# Substitutions in an antibody Fv directed at a VHS domain-containing protein

The target, a VHS domain-containing protein from Flavobacteriia (possibly a single domain of it): MNIELIKTELAQRVEQLVITRQNSKKATMKVVHKVKSWSDKVAETEDLIHKVYHTLHEVLQQNGIHFKNEIEKEGFVSFMEPTVNDLVIKNMAD

The starting binder, an antibody Fv: VH: QVQLQQSGPRLVRPSQTLSLTCAISGDSVSNTESAWSWIRQSPSRGLEWLGRTLLLNGWKNYYAVSVKSRITVNPDTSRNQFTLQLNSVTPEDTALYYCARRDLDGPESHVFDYWGQGTLVTVSS VL: QSALTQPASVSGSPGQSITISCTGTSSNIGSYNYVSWYQQHPDKAPKVLLYDVSKRPSGVSSRFSGSKSGNTASLTISGLQAEDQADYHCSSYLFTGIFVFGGGTKLTVL

Modelled complex:
């Protein structure tokens, strides 16, 4: 397993996902200045986290990476959590 | 036969810390094939997974985003139990709290197979 | 405010079939086949009824069946019996150890 290749591919796909989402919002809405509530920010964060982990799942599948059991998968997910968190923080800005 | 026995206070004041304990028999909290979770239930939100701990080259914790800033799940190997600590509680934390196990080494590894009896915690002045 | 949407209640008569829906999104039910159902009688903890969409644990009646289409999973109870009166919860396991649940459905047997 080439971890740095997986991290790089994940980062590129997450960046594109965020760009596409932002462009769709601009194309369908006038600019509105609105203060987001705490619960709105929590919901957006959860949504992005779920999409980043789904993207990671796709990257693993496309690279032929399969886990023997749930224990191995939970170990890999725990190893990747800092990377996922960093990507979420990086792509939630502004 | 795995059994989970919960204990802890039923009334907590706002801004204080909610602390609950889940004692395990028939399994070990340090069993590397098990994950130990807290789940709560309220009429307005139904069941809500809060987080889990598991032993995988050290203790690994994972928490729901909604509570991540306030929650800690701690294993206690000497007493064969694990605890929930939820800081800065509000009335919205009023719920029936369950501890639960997940068996990571089997076909049913994506469900909670054993649950505690539940502890109703009220957050009120 | 539940991550998965279930009807608040359903009812049926003994011997009939009923279906409980559980609707999520493309990020949970739409992407993963890790859908489970729990049955919960009053004052009891939930008990696993189905896992992986349609699989039954040992000891669960074949009257309980499950399916999924798009972002919606369904629990079907055939030959409805009085003891089926309970709350039913759907759950989706997201690849990563995250679990999301529905709001629950109260089944009344009339």
């Amino acid at each position: 397993m080439n971890i740095e290749l997986i991290k790089t591919e994940l980062a590129q796909r997450v960046e594109q996902l965020v760009i596409t989402r932002q462009n769709s919002k601009k194309a369908t809405m006038k600019v509105v200045h609105k203060v987001k509530s705490w619960s709105d920010k929590v919901a957006e964060t959860e949504d992005l986290i779920h999409k980043v982990y789904h993207t990671l799942h796709e990257v693993l599948q496309q690279n032929g990476i399969h886990f023997k059991n749930e224990i191995e998968k939970e170990g890999f997910v725990s190893f990747m959590e800092p990377t996922v968190n960093d990507l979420v923080i990086k792509n939630m800005a502004d | 036969q795995v059994q989970l026995q919960q204990s802890g206070p039923r009334l907590v004041r706002p801004s204080q810390t909610l602390s609950l304990t889940c004692a395990i028999s028939g399994d070990s909290v340090s069993n590397t094939e098990s994950a130990w979770s807290w789940i709560r239930q309220s009429p307005s939100r139904g069941l809500e997974w809060l987080g889990r701990t598991l032993l995988l080259n050290g203790w690994k914790n994972y928490y729901a985003v909604s509570v991540k800033s306030r929650i800690t799940v701690n294993p206690d190997t000497s007493r064969n139990q694990f605890t929930l600590q939820l800081n800065s509680v509000t009335p919205e934390d009023t719920a029936l709290y369950y501890c639960a196990r997940r068996d990571l080494d089997g076909p049913e590894s994506h469900v909670f197979d054993y649950w505690g009896q539940g502890t109703l915690v009220t957050v009120s002045s | 405010q539940s991550a998965l949407t279930q009807p608040a209640s359903v009812s049926g008569s003994p011997g009939q079939s009923i279906t409980i829906s559980c609707t999520g999104t493309s990020s949970n039910i739409g992407s993963y086949n890790y859908v489970s159902w729990y049955q919960q009688h009053p004052d009891k903890a939930p008990k696993v009824l189905l896992y992986d969409v349609s699989k039954r644990p040992s000891g669960v009646s074949s009257r309980f069946s499950g399916s999924k289409s798009g972002n919606t999973a369904s629990l079907t109870i055939s030959g409805l019996q009085a003891e089926d009166q309970a709350d039913y919860h759907c759950s989706s396991y997201l690849f990563t150890g995250i679990f999301v649940f529905g709001g629950g459905t109260k089944l009344t047997v009339l």

The site is largely helical and has two parts. One stretch of the target presents the rings of H50, Y53, H54 and H57, along with L56 and L60. After a loop bearing F67 and N69, a second stretch presents the charged E70, K73 and E74 among the nonpolar I71 and V77. The binder's heavy chain lies mostly against the second stretch, while its light chain reaches both.

Binder residues carry the prefix H: for the heavy chain or L: for the light chain, and residues without a prefix belong to the target. Numbering is sequential along each chain and follows no antibody scheme. All structures and binding effects here are computed predictions, and experiments might show something different. Each round tests a substitution on the running best, which at first is the starting design.

## Round 1: H:L104Y

H:L104Y is predicted to weaken binding. The leucine, in CDR-H3, rests against target I71, a natural pairing of aliphatic side chains. With tyrosine, the binder cannot be placed reliably on the target, so its new contacts are unknown. A plausible inference is that the longer, rigid ring and its hydroxyl fit poorly in a space suited to leucine. The leucine stays.

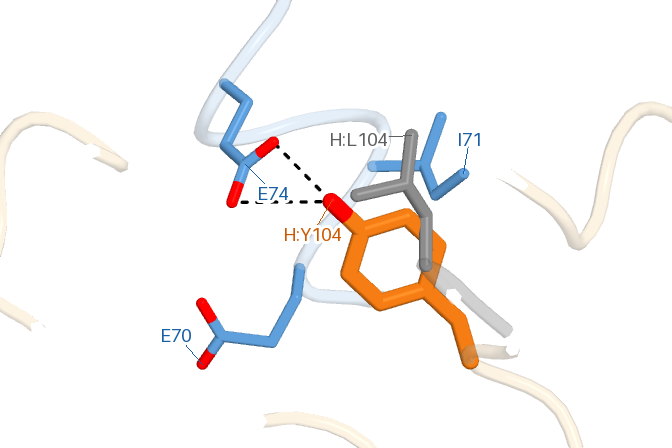
H:L104Y, with the old side chain in gray, the new one in orange, and target E70, I71 and E74 in blue. The close-ups each come from a single predicted structure, whose polar contacts are dashed; the description keeps to bonds found in a majority of the models.

## Round 2: H:R102L

Predicted affinity for the target is reduced after H:R102L. This CDR-H3 arginine forms salt bridges with target E70 and E74, whereas the leucine variant yields no dependable model of the complex. Leucine can neither balance a carboxylate's charge nor offer it a side-chain hydrogen bond, which probably accounts for the loss. The arginine is retained.

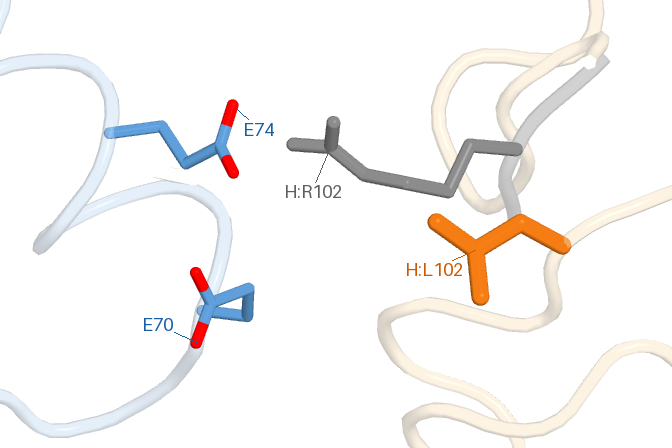
H:R102L beside target E70 and E74.

## Round 3: L:Y32W

Taken alone, the L:Y32W variant may well bind as tightly as the running best, according to the prediction. The tyrosine, in CDR-L1, hydrogen bonds to target H54 and lies against H57. Tryptophan gives up the hydrogen bond but contacts both histidines, and neighboring L:S31 also comes to rest on H54. The exchange appears to be an even one, and it is not carried forward.

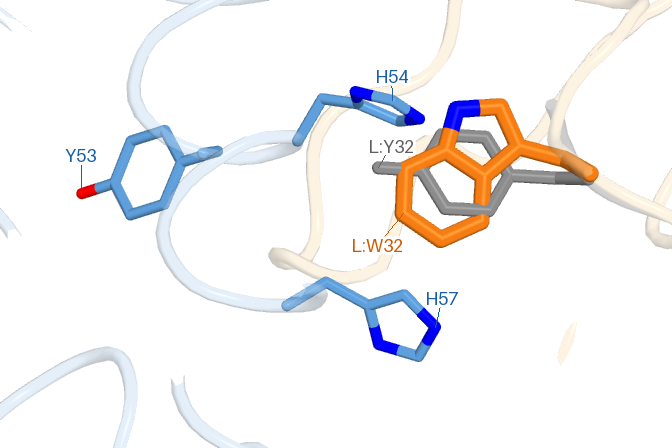
L:Y32W with target Y53, H54 and H57.

## Round 4: L:Y93F

With L:Y93F, the binder is expected to hold the target much as before. This CDR-L3 tyrosine hydrogen bonds to target E70 and E74 and presses against E70 and K73. Phenylalanine, lacking the hydroxyl, keeps only the packing against E70.

The heavy chain's contacts also shift. H:L56 meets E74, H:L104 forms a backbone-to-backbone hydrogen bond with E70, and H:D105 hydrogen bonds to N69, while H:Y62 leaves E81 and H:V65 leaves T45. The gains may offset the losses, which shows why a substitution must be read across the whole interface. The running best keeps its tyrosine.

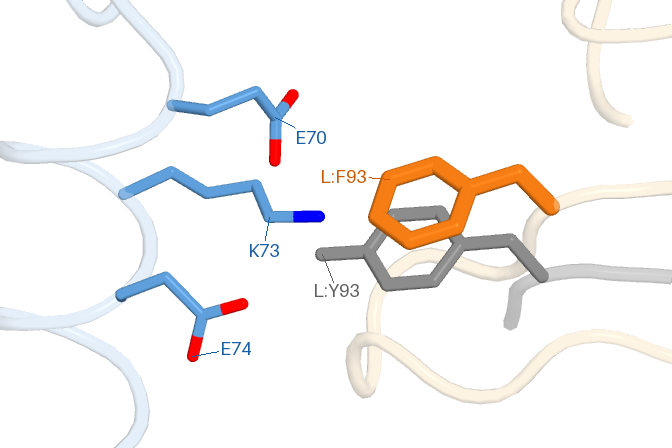
L:Y93F near target E70, K73 and E74.

## Round 5: L:V100T

When it comes to L:V100T, predicted binding gets worse. The valine, in CDR-L3, only grazes target H50, and the threonine variant has no well-defined placement. So faint a contact does not explain the result. Threonine is similar in shape but more polar, and might disturb packing within the antibody itself. The valine remains.

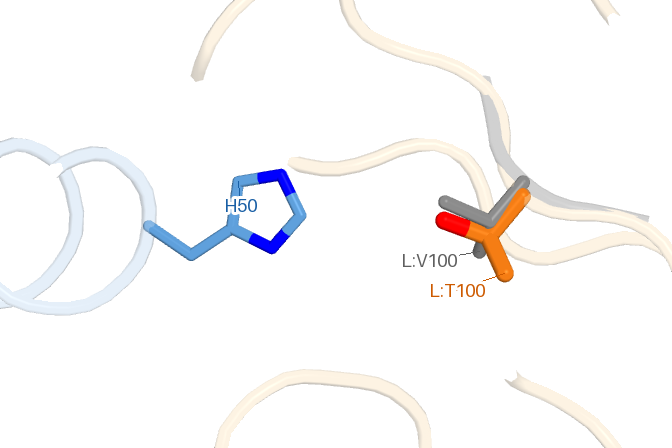
L:V100T and target H50, with the variant laid onto the earlier design's pose.

## Round 6: L:S27I

L:S27I weakens binding in the prediction. The serine, in CDR-L1, makes only marginal contact with target K51, and how the isoleucine variant sits on the target is uncertain. The contacts leave the cause open, although a bulky, branched hydrocarbon may be a poor match for this polar edge of the site. The substitution is dropped.

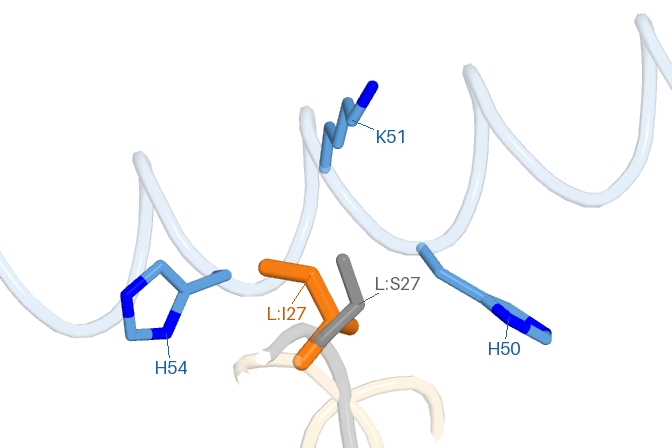
L:S27I with target H50, K51 and H54, the variant superimposed on the earlier design's pose.

## Round 7: L:F95I

Computed affinity for the target is sharply reduced after L:F95I. This CDR-L3 phenylalanine nestles among target L56, H57, L60, F67 and K73, and its backbone hydrogen bonds to K73, so it ties the two parts of the site together. No reliable complex emerges with isoleucine. Since both residues are hydrophobic, the likely requirement is the reach and flat face of the ring. The phenylalanine is kept.

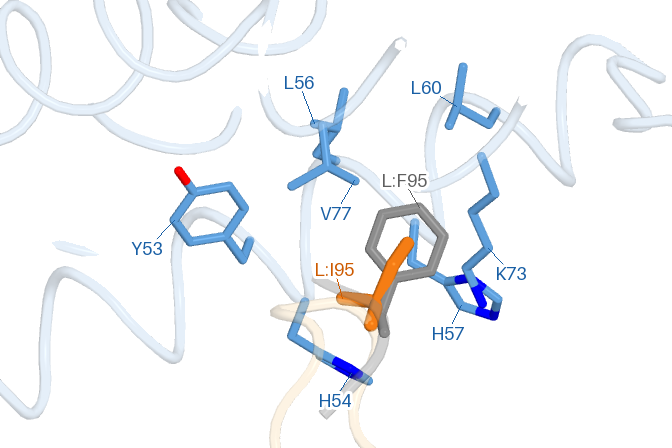
L:F95I among target Y53, H54, L56, H57, L60, K73 and V77.

## Round 8: H:H110R

On its own, the H:H110R variant is predicted to bind about as tightly as the running best. The histidine, in CDR-H3, hydrogen bonds to target E70. Arginine lies along the same glutamate and forms a salt bridge with it, while H:V65 loses contact with T45. Because E70 already pairs with H:R102, another positive charge may have little to add. The histidine stays.

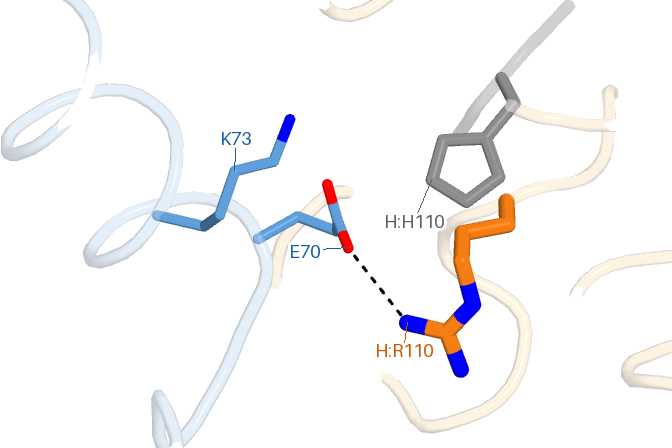
H:H110R beside target E70 and K73.

## Round 9: L:Y32F

With L:Y32F, the modelled binder may well bind the target just as before. Removing this CDR-L1 hydroxyl removes the hydrogen bond to target H54, but the ring now rests on H54 as well as H57, and L:S31 gains contact with H54. The pattern repeats that of tryptophan and suggests that the hydrogen bond is dispensable. The running best is unchanged.

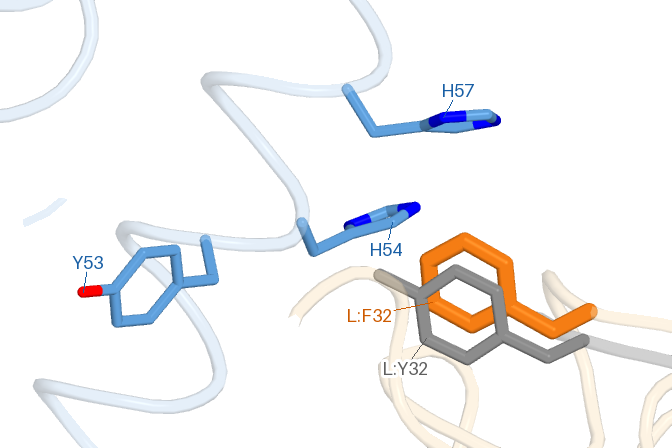
L:Y32F with target Y53, H54 and H57.

## Round 10: L:Y32H

As for L:Y32H, predicted binding stays about where it was. Whereas tyrosine engages target H54 and H57, the smaller, polar histidine makes no lasting contact, although L:S27 picks up packing against H54. This refines the reading of rounds 3 and 9: even the ring's packing can go at no evident cost. The position seems to contribute little that its neighbors cannot replace. With nothing gained, tyrosine remains.

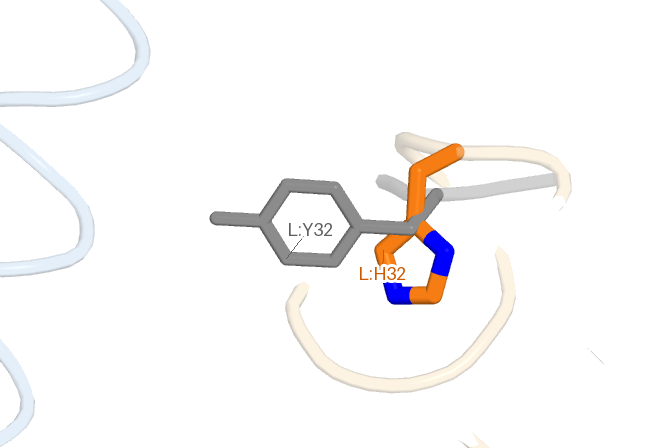
L:Y32H, with the old binder laid onto the new pose and no target residue near enough to be drawn.

## Round 11: L:T96N

L:T96N is predicted to improve binding. The threonine, in CDR-L3, touches target Y53 and V77. Asparagine keeps only Y53, and elsewhere H:V65 parts from T45, so the contacts do not explain the gain. Asparagine lacks threonine's beta branch and tolerates a wider range of backbone angles, which might ease the loop next to L:F95. This variant becomes the running best.

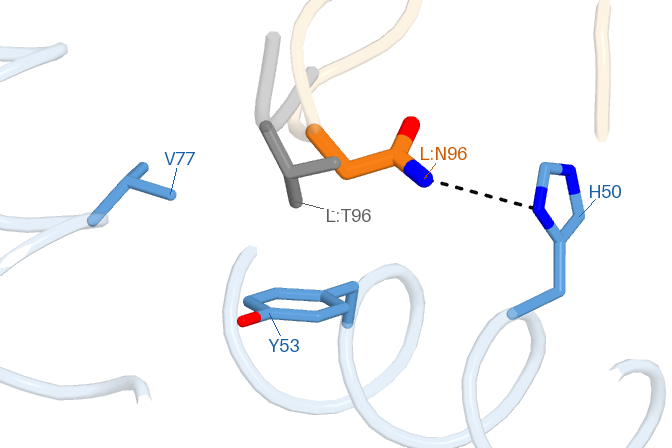
L:T96N near target H50, Y53 and V77.

## Round 12: L:I98P

Predicted affinity for the target is improved after L:I98P. The isoleucine, also in CDR-L3, leans on target H50, whereas proline has no persistent contact with the target. Meanwhile L:S31 gains a hydrogen bond and packing with H54. Proline restricts the backbone, so the benefit may be indirect, arising from a steadier loop or a small shift in how the light chain sits. L:I98P joins L:T96N in the running best.

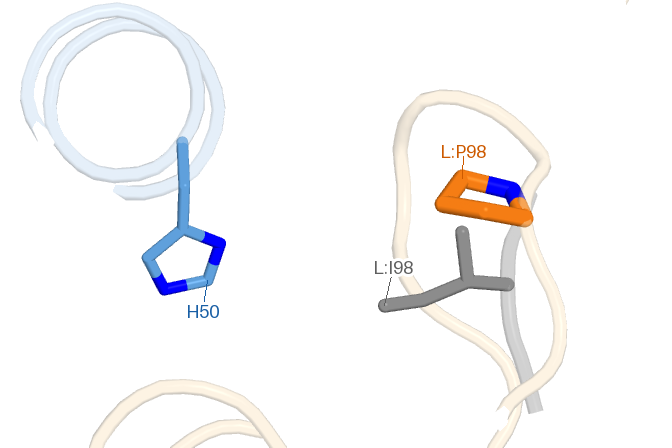
L:I98P beside target H50.

## Round 13: H:K60N

Taken alone, H:K60N is expected to leave binding about as tight as in the running best. The lysine, in CDR-H2, scarcely reaches target S78. Asparagine forms a hydrogen bond with it, while H:H110 loses packing against E70. A new hydrogen bond often earns little because both partners must give up bonds to water, and here the lost packing may also cancel any benefit. The lysine is retained.

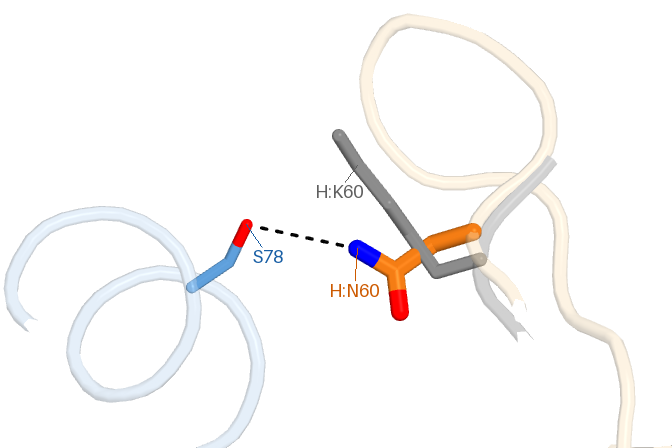
H:K60N beside target S78.

## Round 14: H:R102G

With H:R102G, the binder is predicted to bind far less avidly. In the running best, this CDR-H3 arginine forms a salt bridge with target E70, and glycine makes no stable contact in its place. H:L54 also loses its packing against E74. H:K60 gains a salt bridge with E81, and H:Y62 gains a hydrogen bond and packing with E74, but these evidently do not compensate.

Together with round 2, the result suggests that this position needs a long, positively charged side chain. Glycine may cost more than leucine because it also removes bulk and loosens the loop, although the two are tested in different backgrounds. The arginine stays.

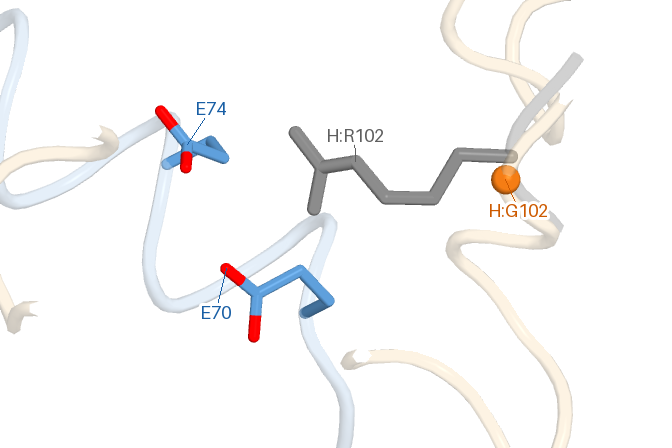
H:R102G with target E70 and E74.

## Round 15: L:S31G

When it comes to L:S31G, predicted binding gets better. In the running best, this CDR-L1 serine sits against target H54 and hydrogen bonds to it, whereas glycine merely brushes H54 and H57. L:S27 also loses a backbone hydrogen bond to H50, but H:R102 regains the salt bridge with E74 seen in the starting design. One interpretation is that a smaller, more flexible residue lets the Fv settle more favorably against the glutamates. The substitution is carried forward.

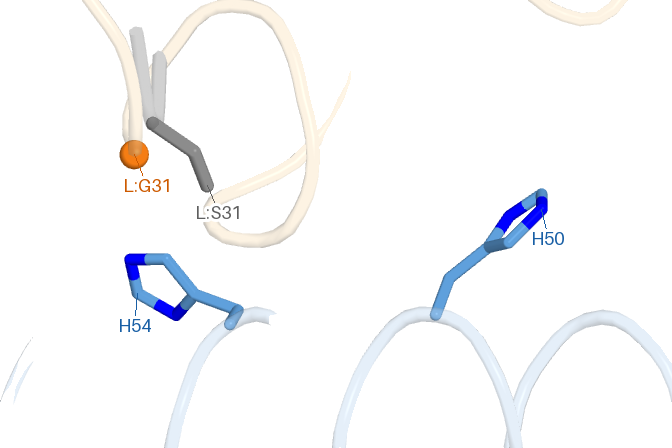
L:S31G near target H50 and H54.

## The design with L:S31G, L:T96N and L:I98P

The best design overall: VH: QVQLQQSGPRLVRPSQTLSLTCAISGDSVSNTESAWSWIRQSPSRGLEWLGRTLLLNGWKNYYAVSVKSRITVNPDTSRNQFTLQLNSVTPEDTALYYCARRDLDGPESHVFDYWGQGTLVTVSS VL: QSALTQPASVSGSPGQSITISCTGTSSNIGGYNYVSWYQQHPDKAPKVLLYDVSKRPSGVSSRFSGSKSGNTASLTISGLQAEDQADYHCSSYLFNGPFVFGGGTKLTVL

With these three light-chain substitutions, the design is predicted to bind far better than the starting Fv, and its interface is modelled with confidence.

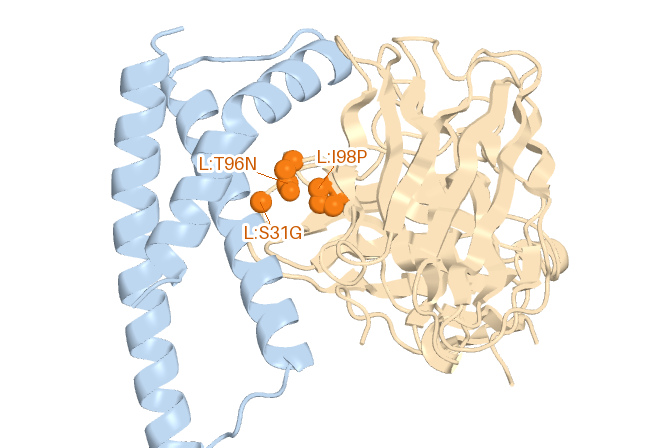
The whole final complex, with the target in pale blue, the binder in pale orange, and the side chains that differ from the start as orange spheres.

## What this target wants from a binder

The predictions favor two anchors: an aromatic ring at L:F95, set among target L56, H57, L60, F67, K73 and V77, and a long, positive side chain at H:R102, facing E70 and E74. Beside them, leucine suits H:L104, against I71, better than tyrosine does. H:R52, H:H110 and L:Y93 add polar contacts with the glutamates, although H:R52 is untested, H:H110 tolerates arginine and L:Y93 can spare its hydroxyl.

In the surrounding light-chain loops, the predictions favor L:G31, L:N96 and L:P98. Each makes less direct contact than the residue it replaces, which suggests that loop shape matters more at these positions than added contact. L:Y32 accepts each of the other aromatic side chains without predicted gain or loss.

The changes to avoid, on the same computed evidence, are replacing the L:F95 ring with isoleucine and stripping the charge from H:R102, along with tyrosine at H:L104, isoleucine at L:S27 and threonine at L:V100.